Biochemist: This site asks a binder to cover greasy side chains on a set of helices while satisfying the charged groups scattered among them. The target is a DUF86 domain-containing protein from Bacillaceae, and the binder is a nanobody, numbered sequentially.

Target: MKGITEKQRIFLTQYAGLLQEIDDAAQYAGECYIQGDEDIADRLLASVSTGLIPYNPENMTLTSIFIEDKEAMDQLQHHYSAVLTATQLTEEFTSTKEKMQFLHETFIPALHQWHLTVQKYNPNGGNQYAPH

Starting nanobody: QVQLQESGGGLVQAGGSLRLSCTASGRPVSRLQMGWFRQAPGKDREFVAAISGFSGTTDNAGSVKGRFTISRDNAKNTVYLQMNSLKPEDTAVYYCAATVAWRPRSPEEYDYWGQGTQVTVSS

Predicted starting complex, target first:
Amino acid sequence: MKGITEKQRIFLTQYAGLLQEIDDAAQYAGECYIQGDEDIADRLLASVSTGLIPYNPENMTLTSIFIEDKEAMDQLQHHYSAVLTATQLTEEFTSTKEKMQFLHETFIPALHQWHLTVQKYNPNGGNQYAPH
Amino acid sequence: QVQLQESGGGLVQAGGSLRLSCTASGRPVSRLQMGWFRQAPGKDREFVAAISGFSGTTDNAGSVKGRFTISRDNAKNTVYLQMNSLKPEDTAVYYCAATVAWRPRSPEEYDYWGQGTQVTVSS
């Protein structure tokens, strides 16, 4: 839709890598819930969500890239809303079932959609992390 | 349950180099935040370096930046701390630690600990 500056491209590369790592961590949190490791899963999900707080819809770098793409900004807002809920996970949800439902039906889908949009703006793509 | 075993400590002259190893069992290092901490006599345990699960992003304490490098070998389930330009102030027991939490620097957030290995840097 428009050229991005080299500084913006470098940011998007690093940010896409971060989003991929958090996607992998969220999937692992789900595995931990299934294994009965609820305390570990809770800590992981809340911890990764706290790390995402600076990447909010008011972030200057993100707005410099995406502000004119209404759909992208809506996806960022949806993703960020899920991030905020996850930082308060144990206050928001009391049962493992509710936490897993939030994780798989809200958090991961919003993160995945936003991650795809970020990657679309960065034609060179970020690093591919191999979780094995 | 994760078990951690350090090796590679010893006595070294100032300016020298040493490589510490930490082999994990129970979970892959690729799914763990792996860290090195150190404790000098009479001091609290302090953060040295960490490598994140999944991406392998590294984090170094300011006191060791440019001198120490953390790395990992997923096939051997091992993390390494390459320590260069060693100073007497680096003398400490070095601990390998692991957690599933996201990139903490605080020892209270690490669940699993090795027994420690002594590093002594002489003048």
């Amino acid at each position: 839709m428009k050229g991005i500056t080299e500084k913006q491209r470098i940011f998007l590369t690093q940010y896409a890598g971060l989003l991929q790592e958090i996607d992998d961590a969220a999937q692992y949190a789900g595995e931990c819930y299934i294994q009965g490791d609820e305390d570990i899963a809770d800590r992981l999900l809340a911890s990764v969500s706290t790390g995402l707080i600076p990447y909010n819809p008011e972030n200057m770098t993100l707005t410099s890239i995406f502000i004119e793409d209404k759909e992208a900004m809506d996806q960022l807002q949806h993703h960020y809303s899920a991030v905020l809920t996850a930082t308060q996970l144990t206050e928001e949800f009391t049962s493992t079932k509710e936490k897993m439902q939030f994780l798989h039906e809200t958090f991961i889908p919003a993160l995945h959609q936003w991650h795809l949009t970020v990657q679309k703006y960065n034609p060179n793509g970020g690093n591919q992390y191999a979780p094995h | 349950q994760v078990q951690l075993q350090e090796s590679g400590g010893g006595l070294v002259q100032a300016g020298g180099s040493l490589r510490l190893s930490c082999t994990a069992s129970g979970r892959p290092v690729s799914r763990l935040q792996m860290g090195w901490f150190r404790q000098a006599p009479g001091k609290d345990r302090e953060f040295v370096a960490a490598i994140s699960g999944f991406s392998g992003t590294t984090d170094n304490a300011g006191s060791v930046k440019g001198r120490f490098t953390i790395s990992r070998d997923n096939a051997k389930n091992t993390v390494y701390l390459q320590m260069n330009s060693l100073k007497p102030e680096d003398t400490a027991v070095y601990y390998c630690a692991a957690t599933v939490a996201w990139r903490p620097r605080s020892p209270e957030e690490y669940d699993y600990w090795g027994q420690g290995t002594q590093v002594t840097v002489s003048s």

Structural biologist: Every structure and change in binding here is a prediction, and none is a measurement. Initially, the binder's Trp102 lies against the target's Leu18, Glu21, Ile22, Ser47 and Val48, and its Phe54 against Asp24, Ala25 and Tyr28. Hydrogen bonds and salt bridges surround them. Each step is compared with the reference, the best design so far.

Biochemist: What comes of Thr57Ser + Val100Ile, in CDR2 and CDR3?

Structural biologist: The pair is predicted to bind worse. The binder's Thr57 only grazes the target's Glu21, while Val100 rests on the target's Ile40. Both swaps are conservative, yet the variant has no reliable pose, so the contacts offer no explanation.

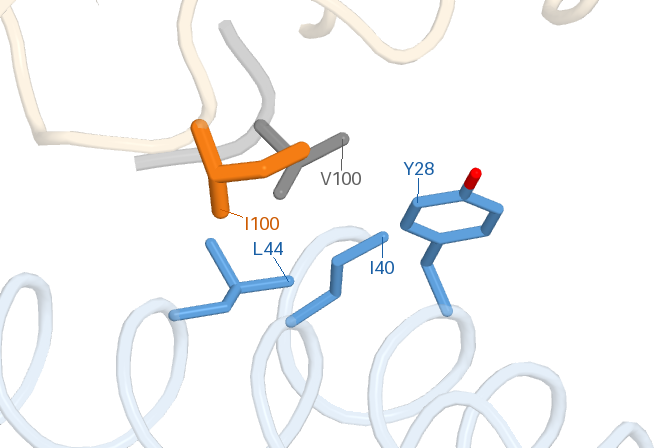
Val100Ile near the target's Tyr28, Ile40 and Leu44, with the old side chain gray, the new one orange and target residues blue. The close-ups each come from a single predicted structure, whose polar contacts are dashed; the text follows the consensus of the predictions, so the two can differ.

Biochemist: And Ser52Leu + Asp111Asn, in CDR2 and CDR3?

Structural biologist: The predicted effect is strongly negative. Ser52 hydrogen-bonds to the target's Glu21, and Asp111 forms a salt bridge with the target's Arg43. Leucine lacks the hydroxyl and asparagine the charge. Either loss could matter, though the new arrangement is uncertain.

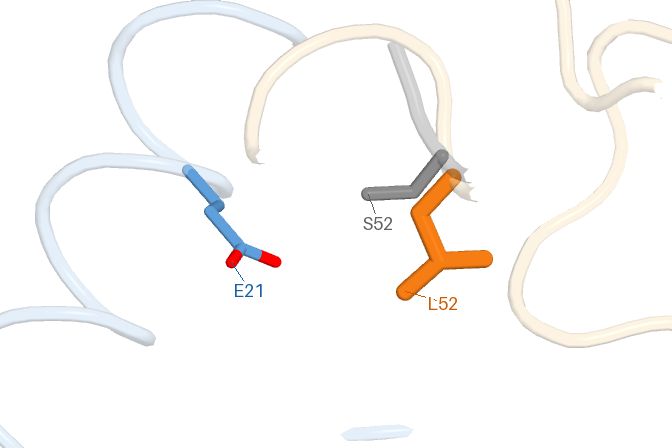
Ser52Leu beside the target's Glu21.

Biochemist: How about Arg31Asn in CDR1 with a glycine in CDR2, Arg31Asn + Ser52Gly?

Structural biologist: That is predicted to bind worse. Arg31 lies against the target's Tyr28, which the shorter asparagine may not reach, and glycine has no hydroxyl for Glu21. Without a dependable pose, I cannot divide the blame.

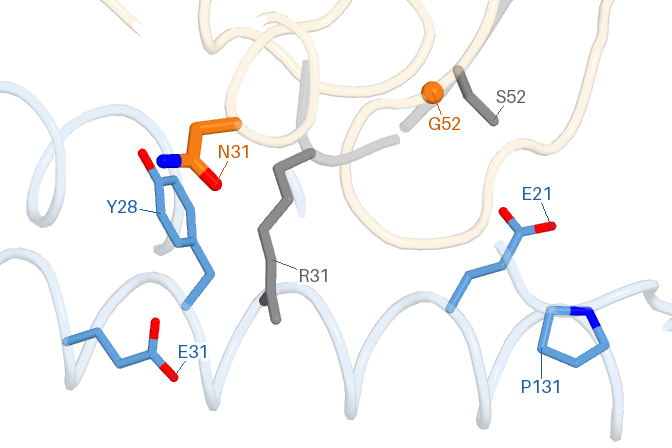
Arg31Asn + Ser52Gly with the target's Glu21, Tyr28, Glu31 and Pro131.

Biochemist: What does Ala101Arg do in CDR3?

Structural biologist: Predicted binding becomes much worse. Ala101 just brushes the target's Ser47. The variant cannot be placed with confidence, but a long, positive side chain might be crowded here, or repelled by the target's nearby Arg43.

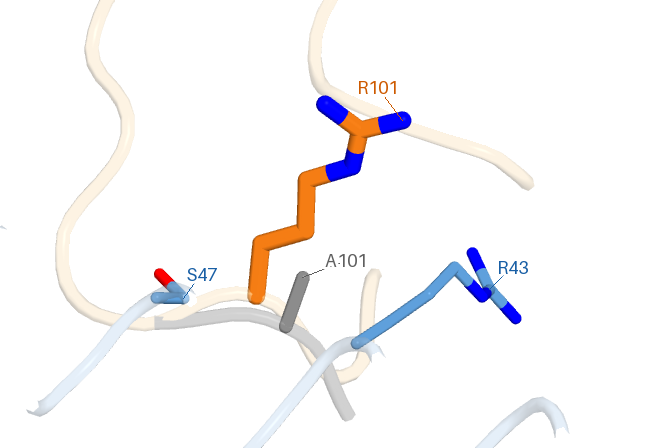
Ala101Arg near the target's Arg43 and Ser47.

Biochemist: And Thr99Gln, in the same loop?

Structural biologist: It has a large negative predicted effect, with no trustworthy pose. Thr99 hardly meets the target's Arg43, so lost contact explains little. Perhaps its short, branched side chain supports the loop's shape.

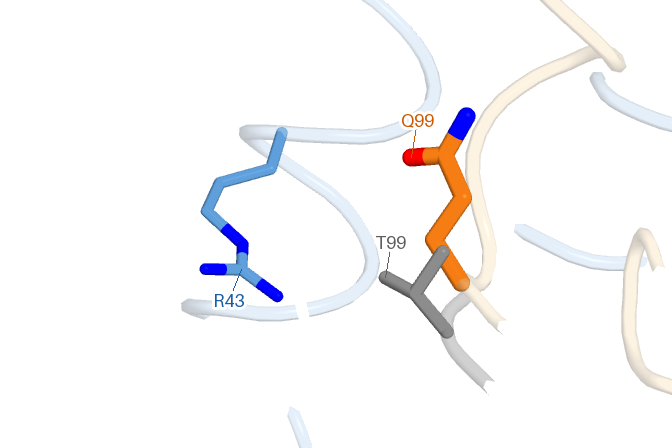
Thr99Gln beside the target's Arg43.

Biochemist: What about Ser55Val + Trp102Met, in CDR2 and CDR3?

Structural biologist: Together they are predicted to bind far worse. Ser55 hydrogen-bonds to the target's Glu21 and touches its Tyr129, while Trp102 covers the patch around Leu18, Ile22 and Val48. Valine cannot make that bond, and methionine lacks the broad, flat ring. Both are plausible causes, although the new geometry is unresolved.

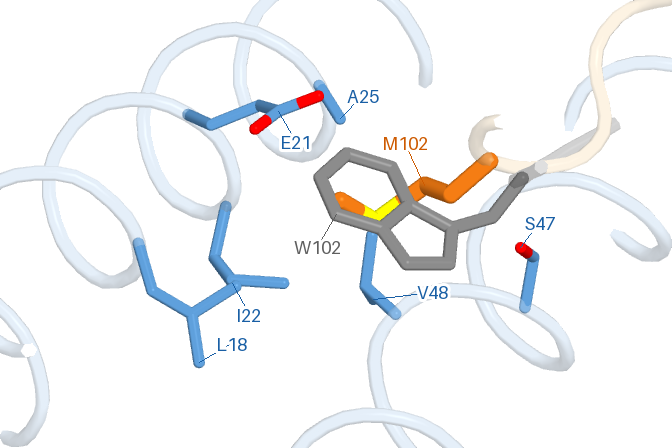
Trp102Met among the target's Leu18, Glu21, Ile22, Ala25, Ser47 and Val48.

Biochemist: How does Arg27Ser fare in CDR1?

Structural biologist: Far worse, by prediction. Arg27 makes a salt bridge to Asp37, on a target loop, and a hydrogen bond to Tyr28. No clear pose emerges, but serine is presumably too short for either, and it has no charge.

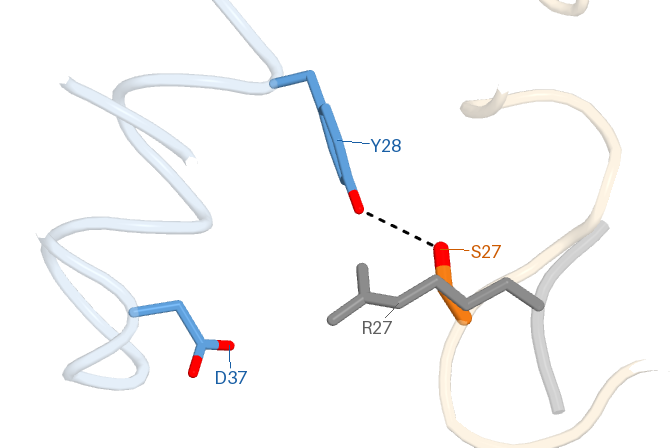
Arg27Ser with the target's Tyr28 and Asp37.

Biochemist: And its neighbor, with Pro28Gly?

Structural biologist: The predicted effect is positive, and this becomes the reference. The binder's Pro28 has no lasting target contact, and glycine only skims the target's Tyr28. Arg27 even loses its hydrogen bond to that tyrosine. The contacts do not explain the gain; a freer backbone may let CDR1 settle more comfortably.

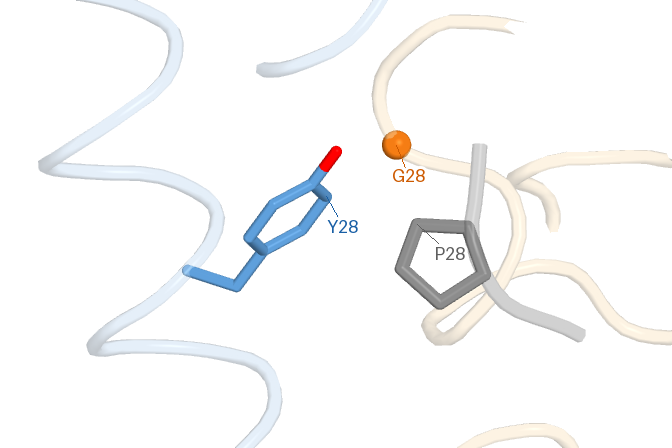
Pro28Gly near the target's Tyr28, with the old binder laid onto the new pose.

Biochemist: What happens with Arg103Tyr + Glu109Asp, both in CDR3?

Structural biologist: The design is predicted to bind much worse. In the reference, Arg103 forms a salt bridge with the target's Glu21, and Glu109 has a backbone hydrogen bond with Arg43. Tyrosine trades charge for a bulky ring, and the shorter aspartate might shift the loop, but the pose is too uncertain to say.

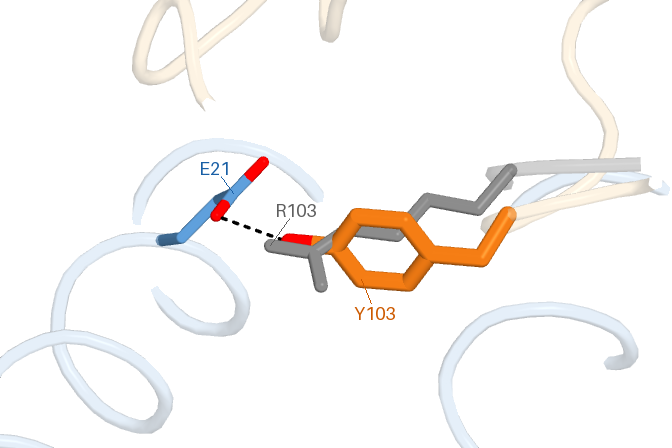
Arg103Tyr beside the target's Glu21.

Biochemist: And Ser52Tyr on its own?

Structural biologist: The predicted effect is strongly negative, and the placement is unreliable. Tyrosine has a hydroxyl, but holds it far beyond where serine meets the target's Glu21. With the leucine and glycine variants, this suggests the position wants a small hydrogen-bond donor.

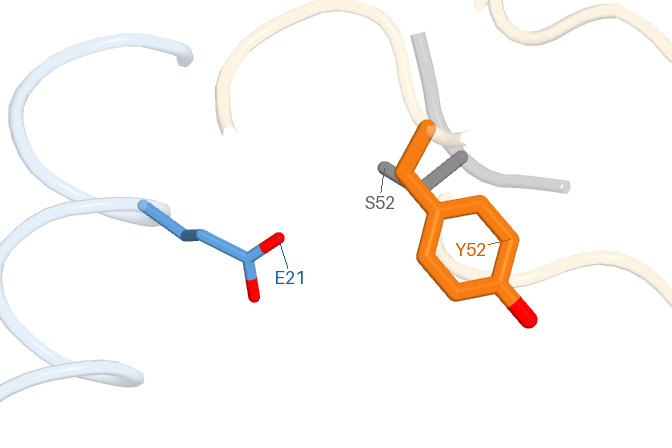
Ser52Tyr beside the target's Glu21.

Biochemist: What does Thr57Ser + Val100Ile do now that the binder has Gly28?

Structural biologist: This time it is predicted to bind better, and both swaps enter the reference. Ser57 gives up threonine's faint contact with the target's Glu21. Ile100 keeps valine's contact with Ile40 and also reaches Arg43 and Leu44. The extra carbon plausibly fills space, though neither swap appears alone. Only Pro28Gly separates this from the earlier attempt, so the pair's value seems to depend on its background.

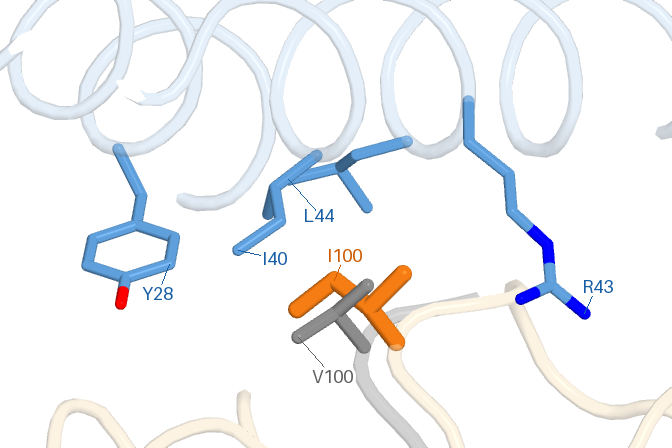
Val100Ile among the target's Tyr28, Ile40, Arg43 and Leu44.

Biochemist: What about Ala101Val + Pro104Ala, in CDR3?

Structural biologist: Predicted binding is better, so the reference takes both. Val101 brushes the target's Arg43 and Ser47 just as alanine does, and position 104 stays clear of the target. Meanwhile, Arg103 loses its bridge to Glu21, and Glu109 its backbone bond to Arg43. The contacts cannot account for the gain, which may come from a change in loop shape.

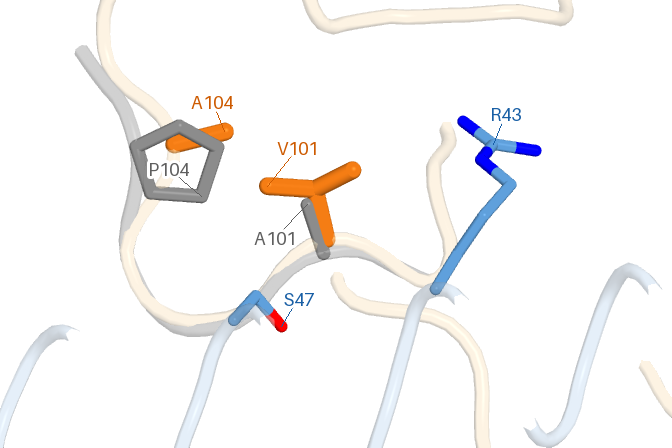
Ala101Val + Pro104Ala with the target's Arg43 and Ser47.

Biochemist: And Ser55Gly + Ile100Arg?

Structural biologist: The predicted effect is large and negative. Gly55 loses serine's hydrogen bond to the target's Glu21. Arg100 still meets Ile40 and hydrogen-bonds to Tyr28, but abandons Arg43 and Leu44. Elsewhere, the binder's Ser57 and Arg103 pick up Glu21, and Val101 leans on Arg43. These gains apparently cannot replace the serine bond, the snug isoleucine, or both.

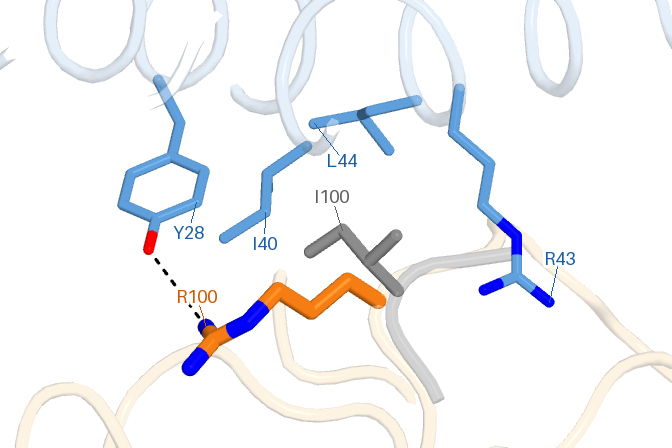
Ile100Arg among the target's Tyr28, Ile40, Arg43 and Leu44.

Biochemist: What is the effect of Arg103Gly?

Structural biologist: Predicted binding is essentially unchanged, and the reference stays. By now Arg103 only grazes the target's Leu18, and glycine makes no lasting contact. That side chain seems dispensable here, which cautions against blaming the Arg103Tyr + Glu109Asp result on the salt bridge alone.

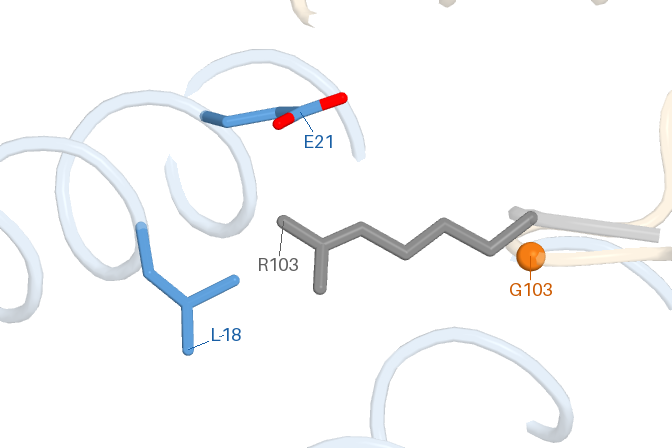
Arg103Gly near the target's Leu18 and Glu21.

Biochemist: How about Arg27Lys + Phe54Leu, in CDR1 and CDR2?

Structural biologist: They are predicted to bind far worse. Lysine keeps the charge but scarcely reaches the target's Asp37. Phe54 spans the target's Glu21, Asp24, Ala25, Tyr28 and Leu44, whereas leucine retains only Ala25 and Tyr28. Ser52 also loses its bond to Glu21. The binder's Ser57 and Arg103 engage Glu21, and Arg31 bridges to the target's Glu31, apparently without compensating. Reach and shape seem to matter beyond charge or greasiness.

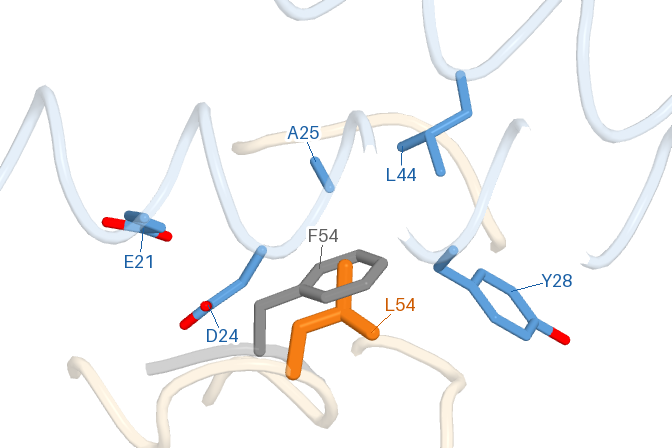
Phe54Leu against the target's Glu21, Asp24, Ala25, Tyr28 and Leu44.

Biochemist: And Ile100Tyr + Val101Gln?

Structural biologist: Again the predicted effect is strongly negative. Tyr100 keeps only Ile40 among isoleucine's target partners, losing Arg43 and Leu44. Gln101 settles against the target's Ser47, while Trp102 stops packing there. The larger side chains may be disturbing the fit of CDR3.

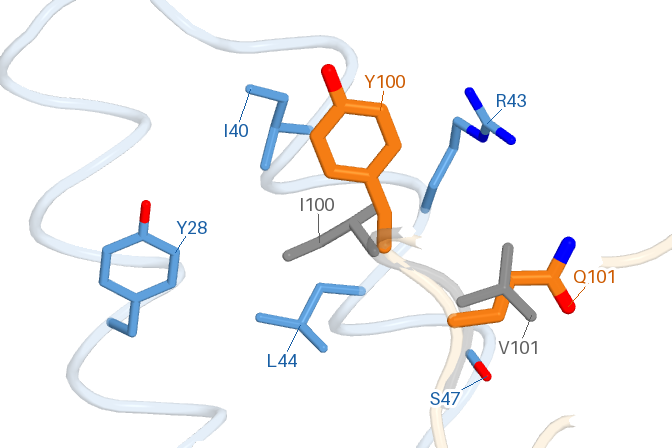
Ile100Tyr + Val101Gln with the target's Tyr28, Ile40, Arg43, Leu44 and Ser47.

Biochemist: What about Phe54His + Ser57Pro, both in CDR2?

Structural biologist: This variant is predicted to bind much worse, and has no convincing pose. Histidine is smaller and more polar than the phenylalanine covering the target's Ala25, Tyr28 and Leu44. Ser57 has only marginal contact with Glu21, but proline could distort the loop. Either might be responsible.

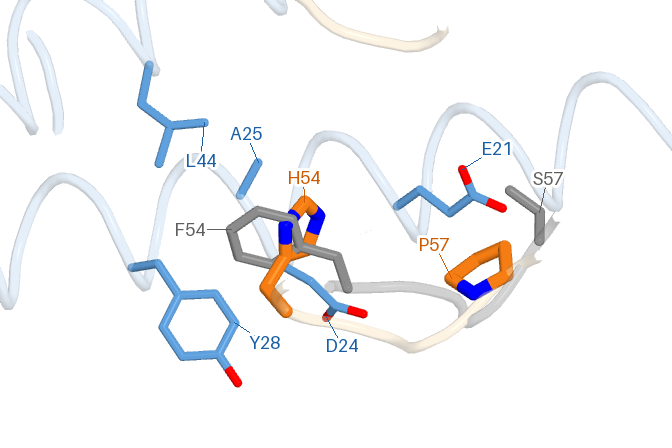
Phe54His + Ser57Pro with the target's Glu21, Asp24, Ala25, Tyr28 and Leu44.

Biochemist: Which design comes out best overall?

Structural biologist: The one carrying Pro28Gly + Thr57Ser + Val100Ile + Ala101Val + Pro104Ala. It is predicted to bind far better than the start, with a confidently modelled interface.

Its sequence: QVQLQESGGGLVQAGGSLRLSCTASGRGVSRLQMGWFRQAPGKDREFVAAISGFSGSTDNAGSVKGRFTISRDNAKNTVYLQMNSLKPEDTAVYYCAATIVWRARSPEEYDYWGQGTQVTVSS

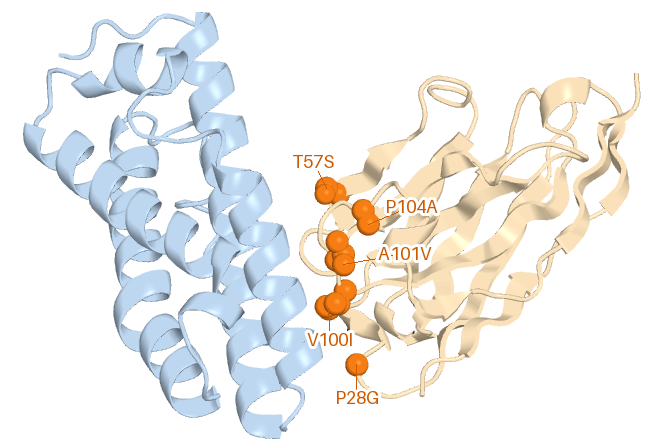
The whole final complex, with the target pale blue, the binder pale orange and side chains that differ from the start as orange spheres.

Biochemist: So what does this target want from a binder?

Structural biologist: The predictions favor a hydrophobic center of closely fitting shapes. The binder's Trp102 covers the target's Leu18, Ile22, Val48 and Gly51, and hydrogen-bonds to Glu21 and, through backbone, to Ser47. Phe54 spreads over Ala25, Tyr28 and Leu44, and the branched Ile100 fits against Ile40, Arg43 and Leu44.

Around them, the predictions favor small hydroxyls at binder positions 52 and 55 for the target's Glu21, arginine at 27 for Asp37, arginine at 31 against Tyr28, and aspartate at 111 for Arg43. Several of these preferences rest on paired swaps and are less certain. Replacing the prolines at 28 and 104 features in the predicted gains, though not through clear new contacts.

They argue against bulk at 52, long side chains at 99 through 101, smaller substitutes for the two aromatic rings, and trading a close fit for extra polar contacts.